A protein surface that sets exposed leucines beside polar and charged groups poses a double problem: a binder must shield the hydrocarbon from water while repaying the polar groups for the hydrogen bonds they give up. The target here was such a surface on the phosphocarrier protein HPr from Oscillospiraceae, and the binder was a nanobody. All structures and binding effects were computed, and none was measured.

The target sequence was: MLCTREVTVQVPDGLHHQTAARFIQTANRFTSVVRVVYGDNNVNAKSLLGVLSLSIGAGTRITITADGADAGEALDALEQCLAGA

The starting nanobody was: QVQLQESGGGLVQAGGSLRLSCAASGRTDGIAAMGWFRQAPGTEREFVAAILVRTGNTYYADSVKGRFTISIDKAKNTVYLQMNSLKPEDTAVYYCAALRLVSPDRDEEYWGQGTQVTVSS

Predicted complex (target, then binder):
């Protein structure tokens, strides 16, 4: 089951440093294929190098896709990682 | 395919320095990022440092900031890790990794076989 969610990165680090580490750790809890889409790039959300390569700063809108049995739960958890709390 | 070859590991006393190298060969077009990870016995592999090829932006784990420096020689497709002020806690196998972006929905991640770094007190 493919789910798609547009998320604004509200954490001050953007998708870098500790936030990136927590994001990919969260993504790795789920069996769904999870991807981050920004601009012309689409990377594996479970890969730290992939996520860092997008250079996503605070305030950026990104798209997260998840395809699998736990896709909805994956997107909920990942959106929470980026919400600033 | 991309092949990664690490070198420069070894035994060093605490407070000492080492420089690791990782040369990428094969299909190296499209490498977007390279980095270093490490794993000590009984632990999970942890991030050490990364560099974005196009921008030169660098990222470091908190445990190594100020002591380690990542750099790249684009002409040689080689990434380096300069490790200063080494501590026994830095003892681990260090792995090179590279991310290659082939197309918008195809990324490939490659790993080296690792090089041992041992820091004696």

Residues are numbered sequentially along each chain, without an antibody numbering scheme. Each round altered the template, meaning the best design so far, and was judged against it.

Round 1 introduced p.Arg106Tyr in the binder's CDR3, where the arginine had grazed target Arg35. The change was predicted to leave affinity about the same. The tyrosine brushed target Arg35 and Asn42, while binder residues 104 and 105 lost their contacts with Asn42. Any relief from separating two positive charges may have been offset by those losses, and the template was retained.

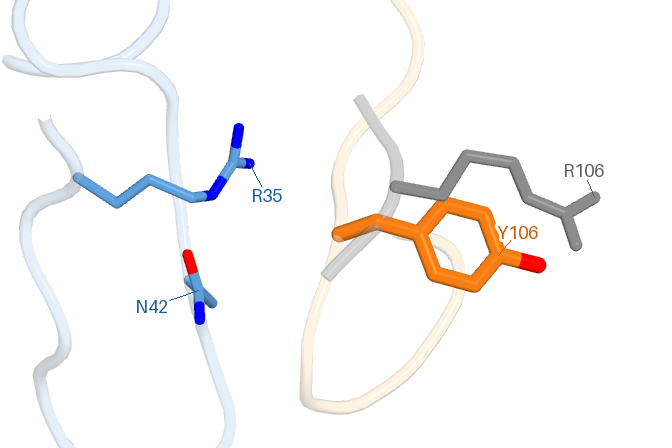
The p.Arg106Tyr mutation near target Arg35 and Asn42, with the old side chain gray, the new one orange and target residues blue. Only one of the repeated predictions is pictured each time, with dashes for its possible hydrogen bonds; the text follows the consensus of the predictions, so the two can differ.

Round 2 tested p.Asp105Thr/p.Arg106Tyr, the aspartate having rested against target Asn42. The modeled complex suggested tighter binding, and this variant became the template. Both new side chains made only light contact with target Arg35 and Asn42, which did not explain the gain. Since Tyr106 alone had been neutral, Thr105 appeared to make the difference, though perhaps only in its company.

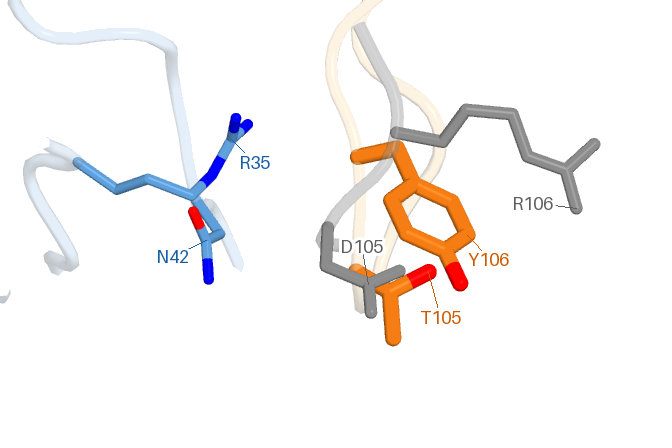
The p.Asp105Thr/p.Arg106Tyr mutations beside target Arg35 and Asn42.

Round 3 made p.Leu99Tyr in CDR3, where the leucine lay against target Leu49 and Gly50. The result was a probable improvement, and Tyr99 was carried forward. It kept both contacts, reached target Val43 and Ser47, and hydrogen-bonded to the backbone of Asn44. A ring tipped with a hydroxyl plausibly suited this boundary between a nonpolar helix face and a polar strand.

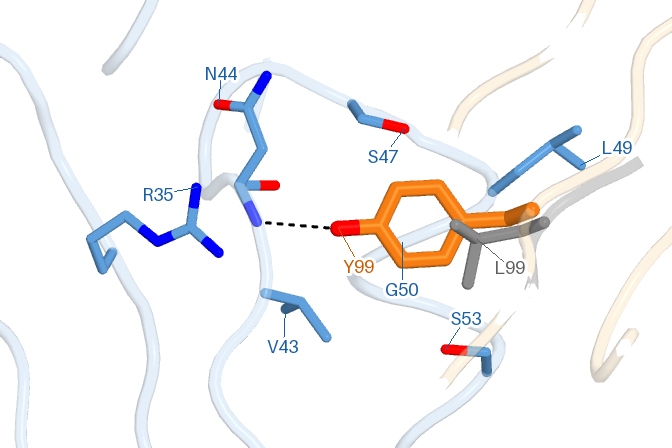
The p.Leu99Tyr mutation among target Val43, Asn44, Ser47, Leu49 and Gly50.

Round 4 combined p.Gly35Asp/p.Tyr99Ser. Binder Gly35, in CDR1, had skimmed target Leu49, while Tyr99 spanned helix and strand. Predicted affinity fell sharply, and the variant could not be placed reliably on the target. A charge beside a leucine and the removal of a large ring could each have been costly, but their effects were not separable.

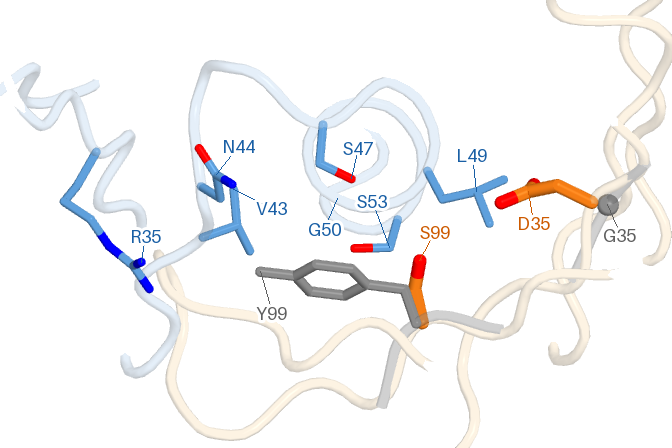
The p.Gly35Asp/p.Tyr99Ser mutations, laid onto the template's pose, near target Val43, Ser47, Leu49 and Gly50.

Round 5 introduced p.Leu101Ile in CDR3, where the leucine leaned on target Asn41. The model indicated looser binding. Isoleucine made only glancing contact with target Asn41, Val43 and Ser53. Its branch lies closer to the backbone and may have fitted this loop less comfortably.

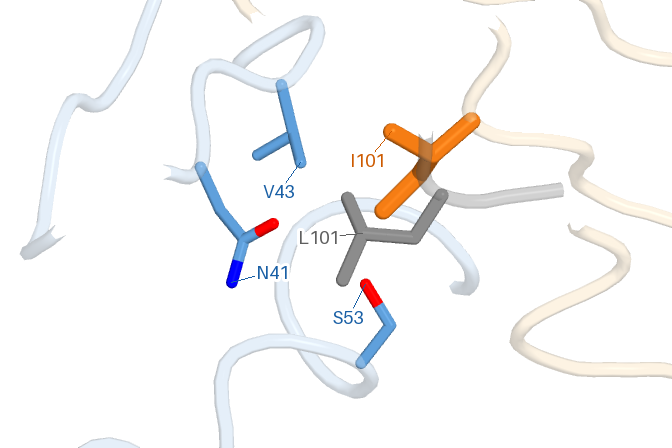
The p.Leu101Ile mutation near target Asn41, Val43 and Ser53.

Round 6 paired p.Ala98Val/p.Leu101Ser, changing a CDR3 alanine that grazed target Leu49 and the leucine beside Asn41. This was a probable wash, and the template stood. Val98 still only grazed Leu49, Ser101 had no lasting contact, and binder Leu52 gained one with target Ser53. The Asn41 contact therefore seemed dispensable, so its weakening alone was unlikely to explain the isoleucine result.

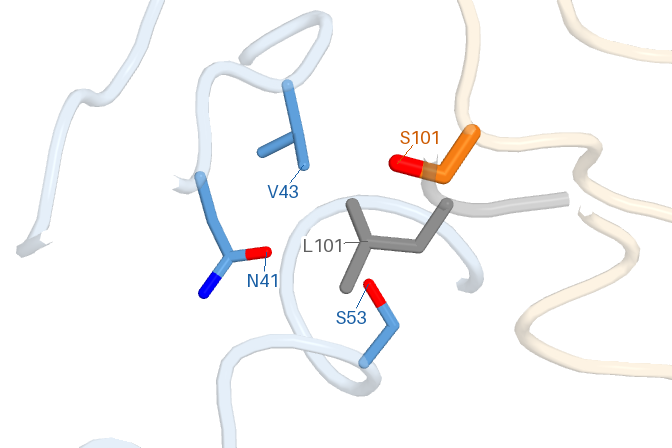
The p.Leu101Ser mutation near target Asn41, Val43 and Ser53.

Round 7 made p.Glu109Gln in CDR3, where the glutamate hydrogen-bonded to target Ser47. The change decreased predicted affinity, although glutamine kept the bond. A carboxylate generally accepts a stronger hydrogen bond from a hydroxyl than an amide does, so the charge probably mattered.

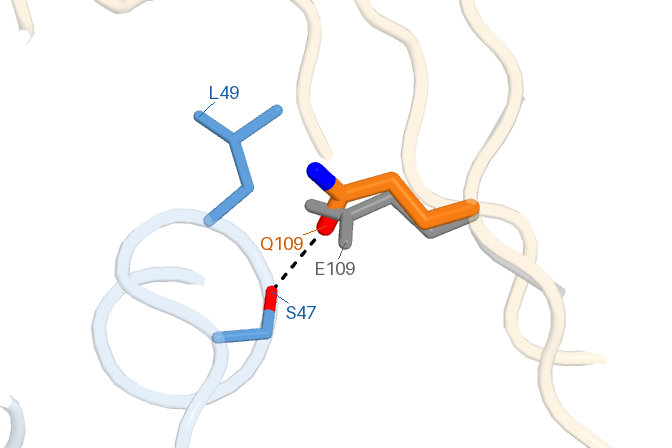
The p.Glu109Gln mutation beside target Ser47 and Leu49.

Round 8 tested p.Tyr99Leu/p.Leu101Phe, replacing the tyrosine that bridged helix and strand and the leucine against target Asn41. The modeled complex suggested much looser binding. Phe101 met target Asn41 and Val43, but Leu99 touched only Leu49 and Gly50, giving up the bond to Asn44. That loss was the likelier cause, given round 3.

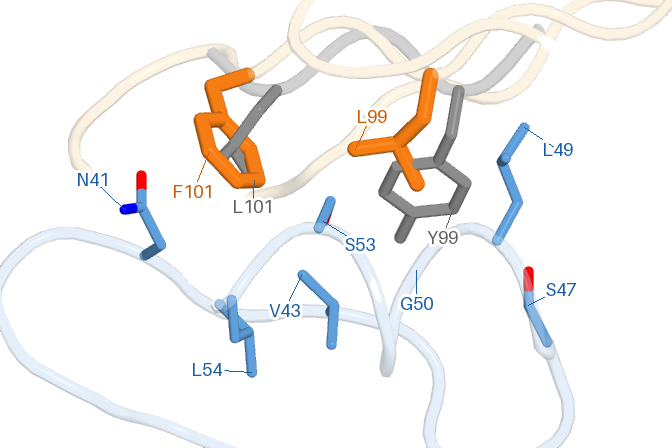
The p.Tyr99Leu/p.Leu101Phe mutations near target Asn41, Val43, Leu49 and Gly50.

Round 9 introduced p.Gly35Asn/p.Ala98Leu at two small binder residues that each skimmed target Leu49. The outcome was a probable severe impairment, with no dependable model of the complex. Enlarging both may have crowded the space that received Leu49, though neither could be blamed individually.

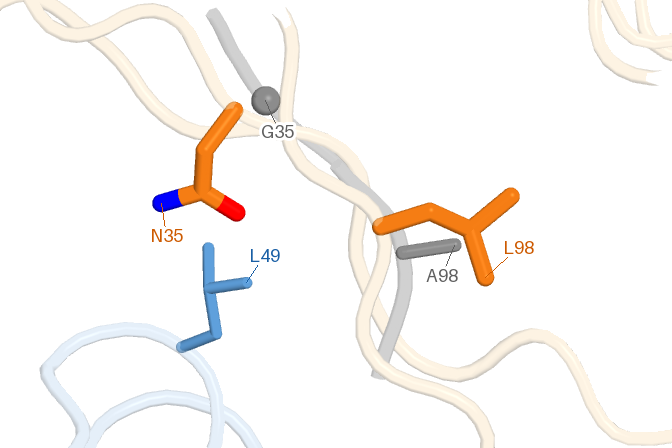
The p.Gly35Asn/p.Ala98Leu mutations around target Leu49.

Round 10 made p.Tyr59Ser in CDR2. The tyrosine had hydrogen-bonded to target His16 and lain against His16, His17 and Leu52. This change greatly decreased predicted affinity. Serine lost both histidines and only brushed target Leu52. Keeping a hydroxyl was apparently of little use without the ring that carried it to the histidines and supplied the contact surface.

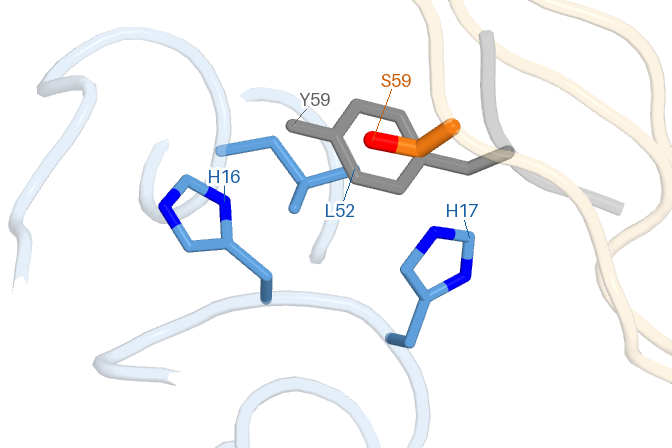
The p.Tyr59Ser mutation facing target His16, His17 and Leu52.

Round 11 tested p.Leu101Phe alone, at the residue resting on target Asn41. The model suggested essentially unchanged binding, and Leu101 was kept. The ring contacted target Asn41, Val43 and Ser53, so extra contact did not in itself bring a benefit. The result also pointed to Leu99 as the main liability in round 8.

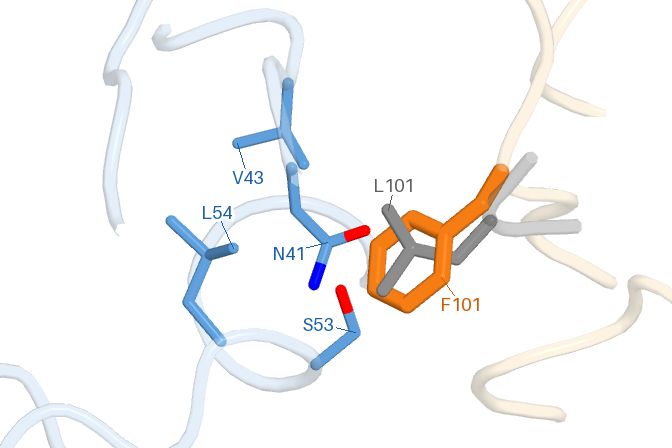
The p.Leu101Phe mutation near target Asn41, Val43 and Ser53.

Round 12 combined p.Ala97Ile/p.Tyr106Met in CDR3, where the alanine grazed target Leu49 and the tyrosine grazed Arg35. This was a probable impairment. Ile97 and binder Ala50 now pressed against Leu49, but framework Phe37 lost its contact there, and Met106 had no steady partner. The isoleucine may simply have displaced a better contact, although the methionine could also have contributed.

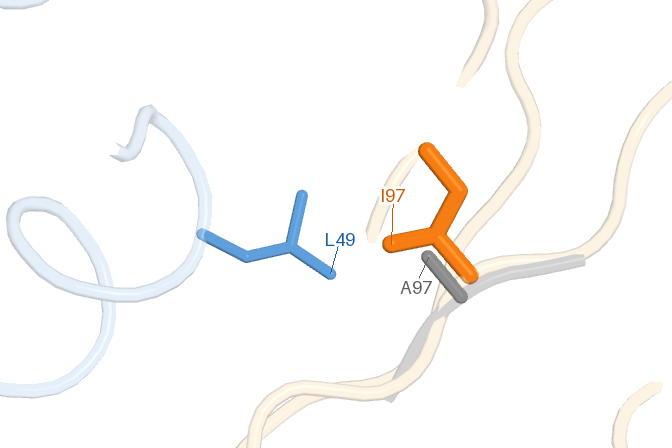
The p.Ala97Ile mutation beside target Leu49.

Round 13 introduced p.Tyr59Thr/p.Asp107Glu, altering the tyrosine against the target histidines and a CDR3 aspartate that formed a salt bridge with target Arg35. Predicted affinity dropped steeply. Glu107 preserved the salt bridge, whereas Thr59 lost His16 and only skimmed His17 and Leu52. As with serine, removal of the ring was the likely explanation, though a cost from the longer acid was not excluded.

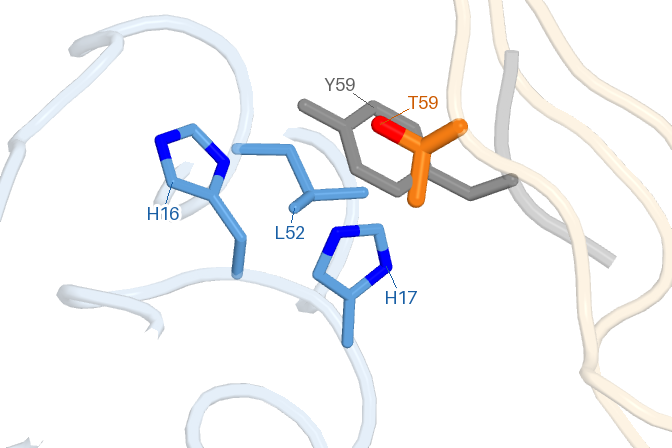
The p.Tyr59Thr mutation facing target His16, His17 and Leu52.

Round 14 paired p.Tyr99Leu/p.Thr105Glu, changing the bridging tyrosine and a threonine that lightly touched target Arg35. The modeled complex suggested weaker binding. Residues 105 and 107 gained backbone hydrogen bonds to target Asn42, but Leu99 again reached only Leu49 and Gly50. The new bonds seemingly did not make up for the tyrosine.

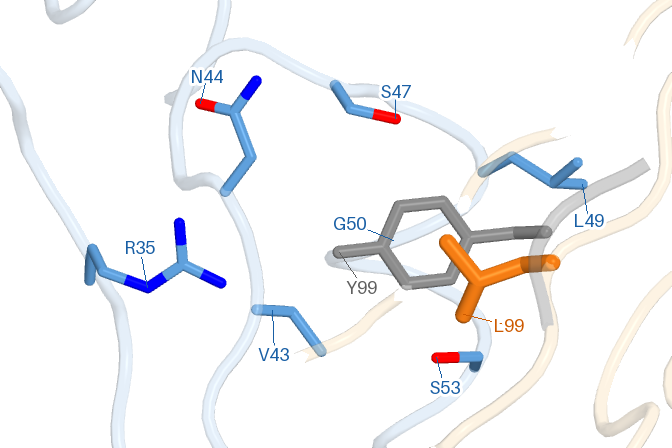
The p.Tyr99Leu mutation among target Val43, Asn44, Ser47, Leu49 and Gly50.

Round 15 made p.Ala32Thr in CDR1, where the alanine just reached target Ser53. The result was a probable impairment. Threonine touched Ser53 just as lightly and formed no hydrogen bond to the target. The contacts offered no clear reason for the decline.

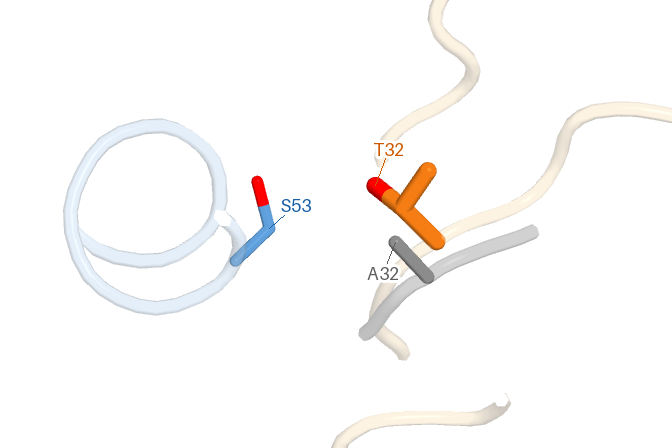
The p.Ala32Thr mutation near target Ser53.

Round 16 tested p.Tyr99Asn/p.Pro104Arg, exchanging the bridging tyrosine and a CDR3 proline that had no steady contact in the template. The pair increased predicted affinity and became the new template. Asn99 kept target Leu49 and Gly50 and hydrogen-bonded to Ser53, which binder Ala32, Ala33 and Leu101 now also contacted. Arg104 lay against target Asp40 and formed a backbone-to-backbone hydrogen bond with it. The smaller residue 99 may have let the helix settle closer, while replacing proline freed a backbone NH and put a positive charge near an acid. Neither mutation was tested alone.

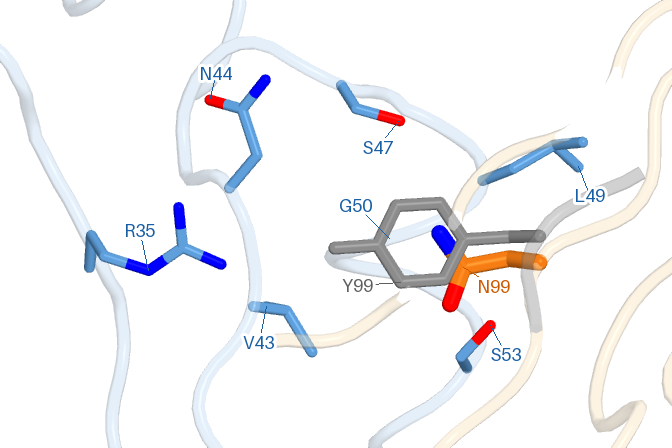
The p.Tyr99Asn mutation near target Leu49, Gly50 and Ser53.

Round 17 introduced p.Gly35Trp/p.Glu109Asn, at the glycine near target Leu49 and the glutamate bonded to Ser47. The model indicated far looser binding and gave no trustworthy arrangement of the complex. Tryptophan probably could not fit in place of glycine, and asparagine sacrificed both charge and reach. Every replacement of Gly35 had now ended this way, though always alongside another mutation.

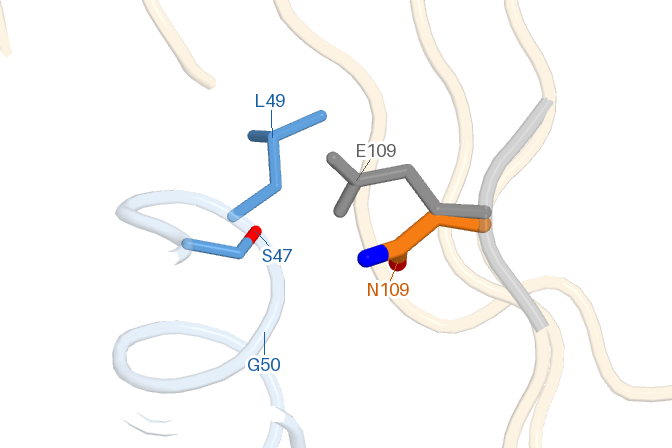
The p.Gly35Trp/p.Glu109Asn variant, laid onto the template's pose, showing residue 109 near target Ser47, Leu49 and Gly50.

Round 18 made p.Asp107Arg. In this template the aspartate paired with target Arg35, rested on Val43, and hydrogen-bonded to the backbones of Asn42 and Asn44. The outcome was a probable large impairment. Arginine found hydrogen bonds to target Asn41 and Ser53, but the salt bridge and the Asn44 bond disappeared, and binder Ala32 and Ala33 lost Ser53. Turning an attraction to Arg35 into a repulsion likely outweighed the new bonds.

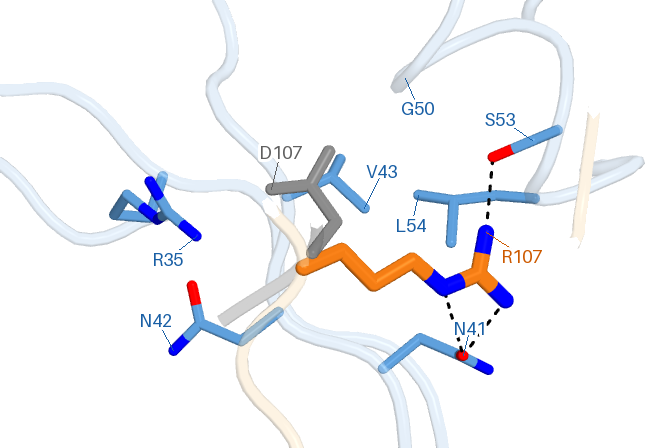
The p.Asp107Arg mutation near target Arg35, Asn41, Asn42, Val43 and Ser53.

Round 19 tested p.Ala33Phe in CDR1, where the alanine sat against target Ser53. Predicted affinity decreased greatly, and no binding mode could be assigned with confidence. A phenyl ring probably collided with the helix where a methyl group had already made contact.

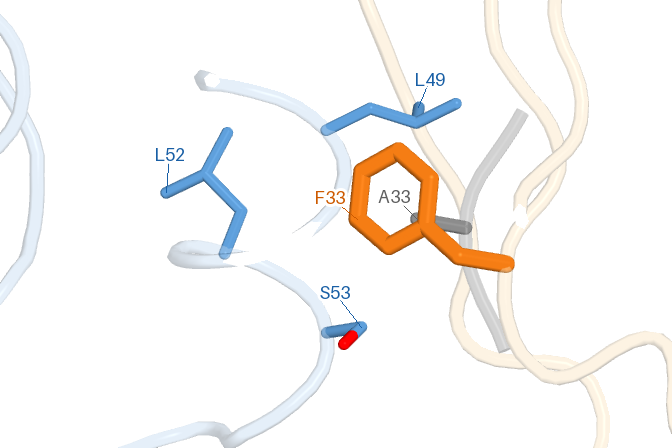
The p.Ala33Phe mutation near target Leu49, Leu52 and Ser53.

The best design overall was the template from round 16, which differed from the start by p.Leu99Asn/p.Pro104Arg/p.Asp105Thr/p.Arg106Tyr. Its interface was modeled with confidence, and its predicted binding was far better than that of the starting nanobody.

Its sequence was: QVQLQESGGGLVQAGGSLRLSCAASGRTDGIAAMGWFRQAPGTEREFVAAILVRTGNTYYADSVKGRFTISIDKAKNTVYLQMNSLKPEDTAVYYCAANRLVSRTYDEEYWGQGTQVTVSS

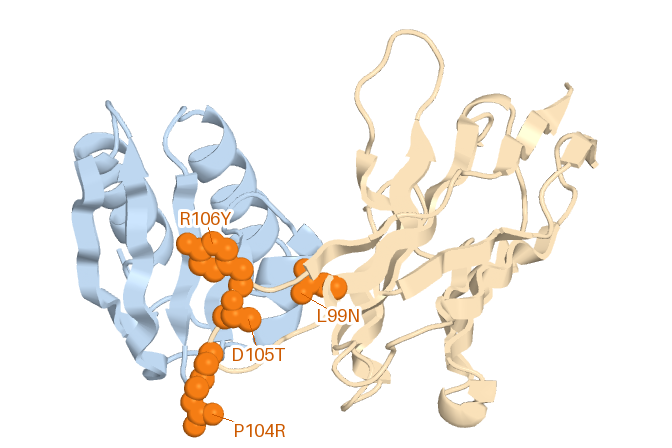
The whole final complex, with the target pale blue, the binder pale orange and the side chains that differ from the start as orange spheres.

Taken together, the predictions favored a nonpolar cradle for the target's leucines, bordered by well-placed polar groups. Binder Phe47, Phe37 and Leu52, which were never varied, covered target Leu48, Leu49 and Leu52, respectively. The clearest preferences were for tyrosine at binder position 59 against target His16 and His17, an acid at 107 opposite Arg35, and glutamate at 109 for Ser47. Position 99 did best with a side chain that both covered Leu49 and Gly50 and made a hydrogen bond, either tyrosine or, together with Arg104, asparagine. Along the target's strand, the favored loop carried Arg104, Thr105 and Tyr106 and made backbone bonds to Asp40 and Asn42, while position 101 tolerated phenylalanine but gained nothing from it.

The predictions argued against added bulk at binder positions 32 and 33 and, less directly, at 35 and 97, all close to the target helix. They also disfavored a short side chain at 59, isoleucine at 101, a positive charge at 107 and loss of the charge at 109. Additional contacts were a poor guide unless the variant also preserved close fit and charge pairing.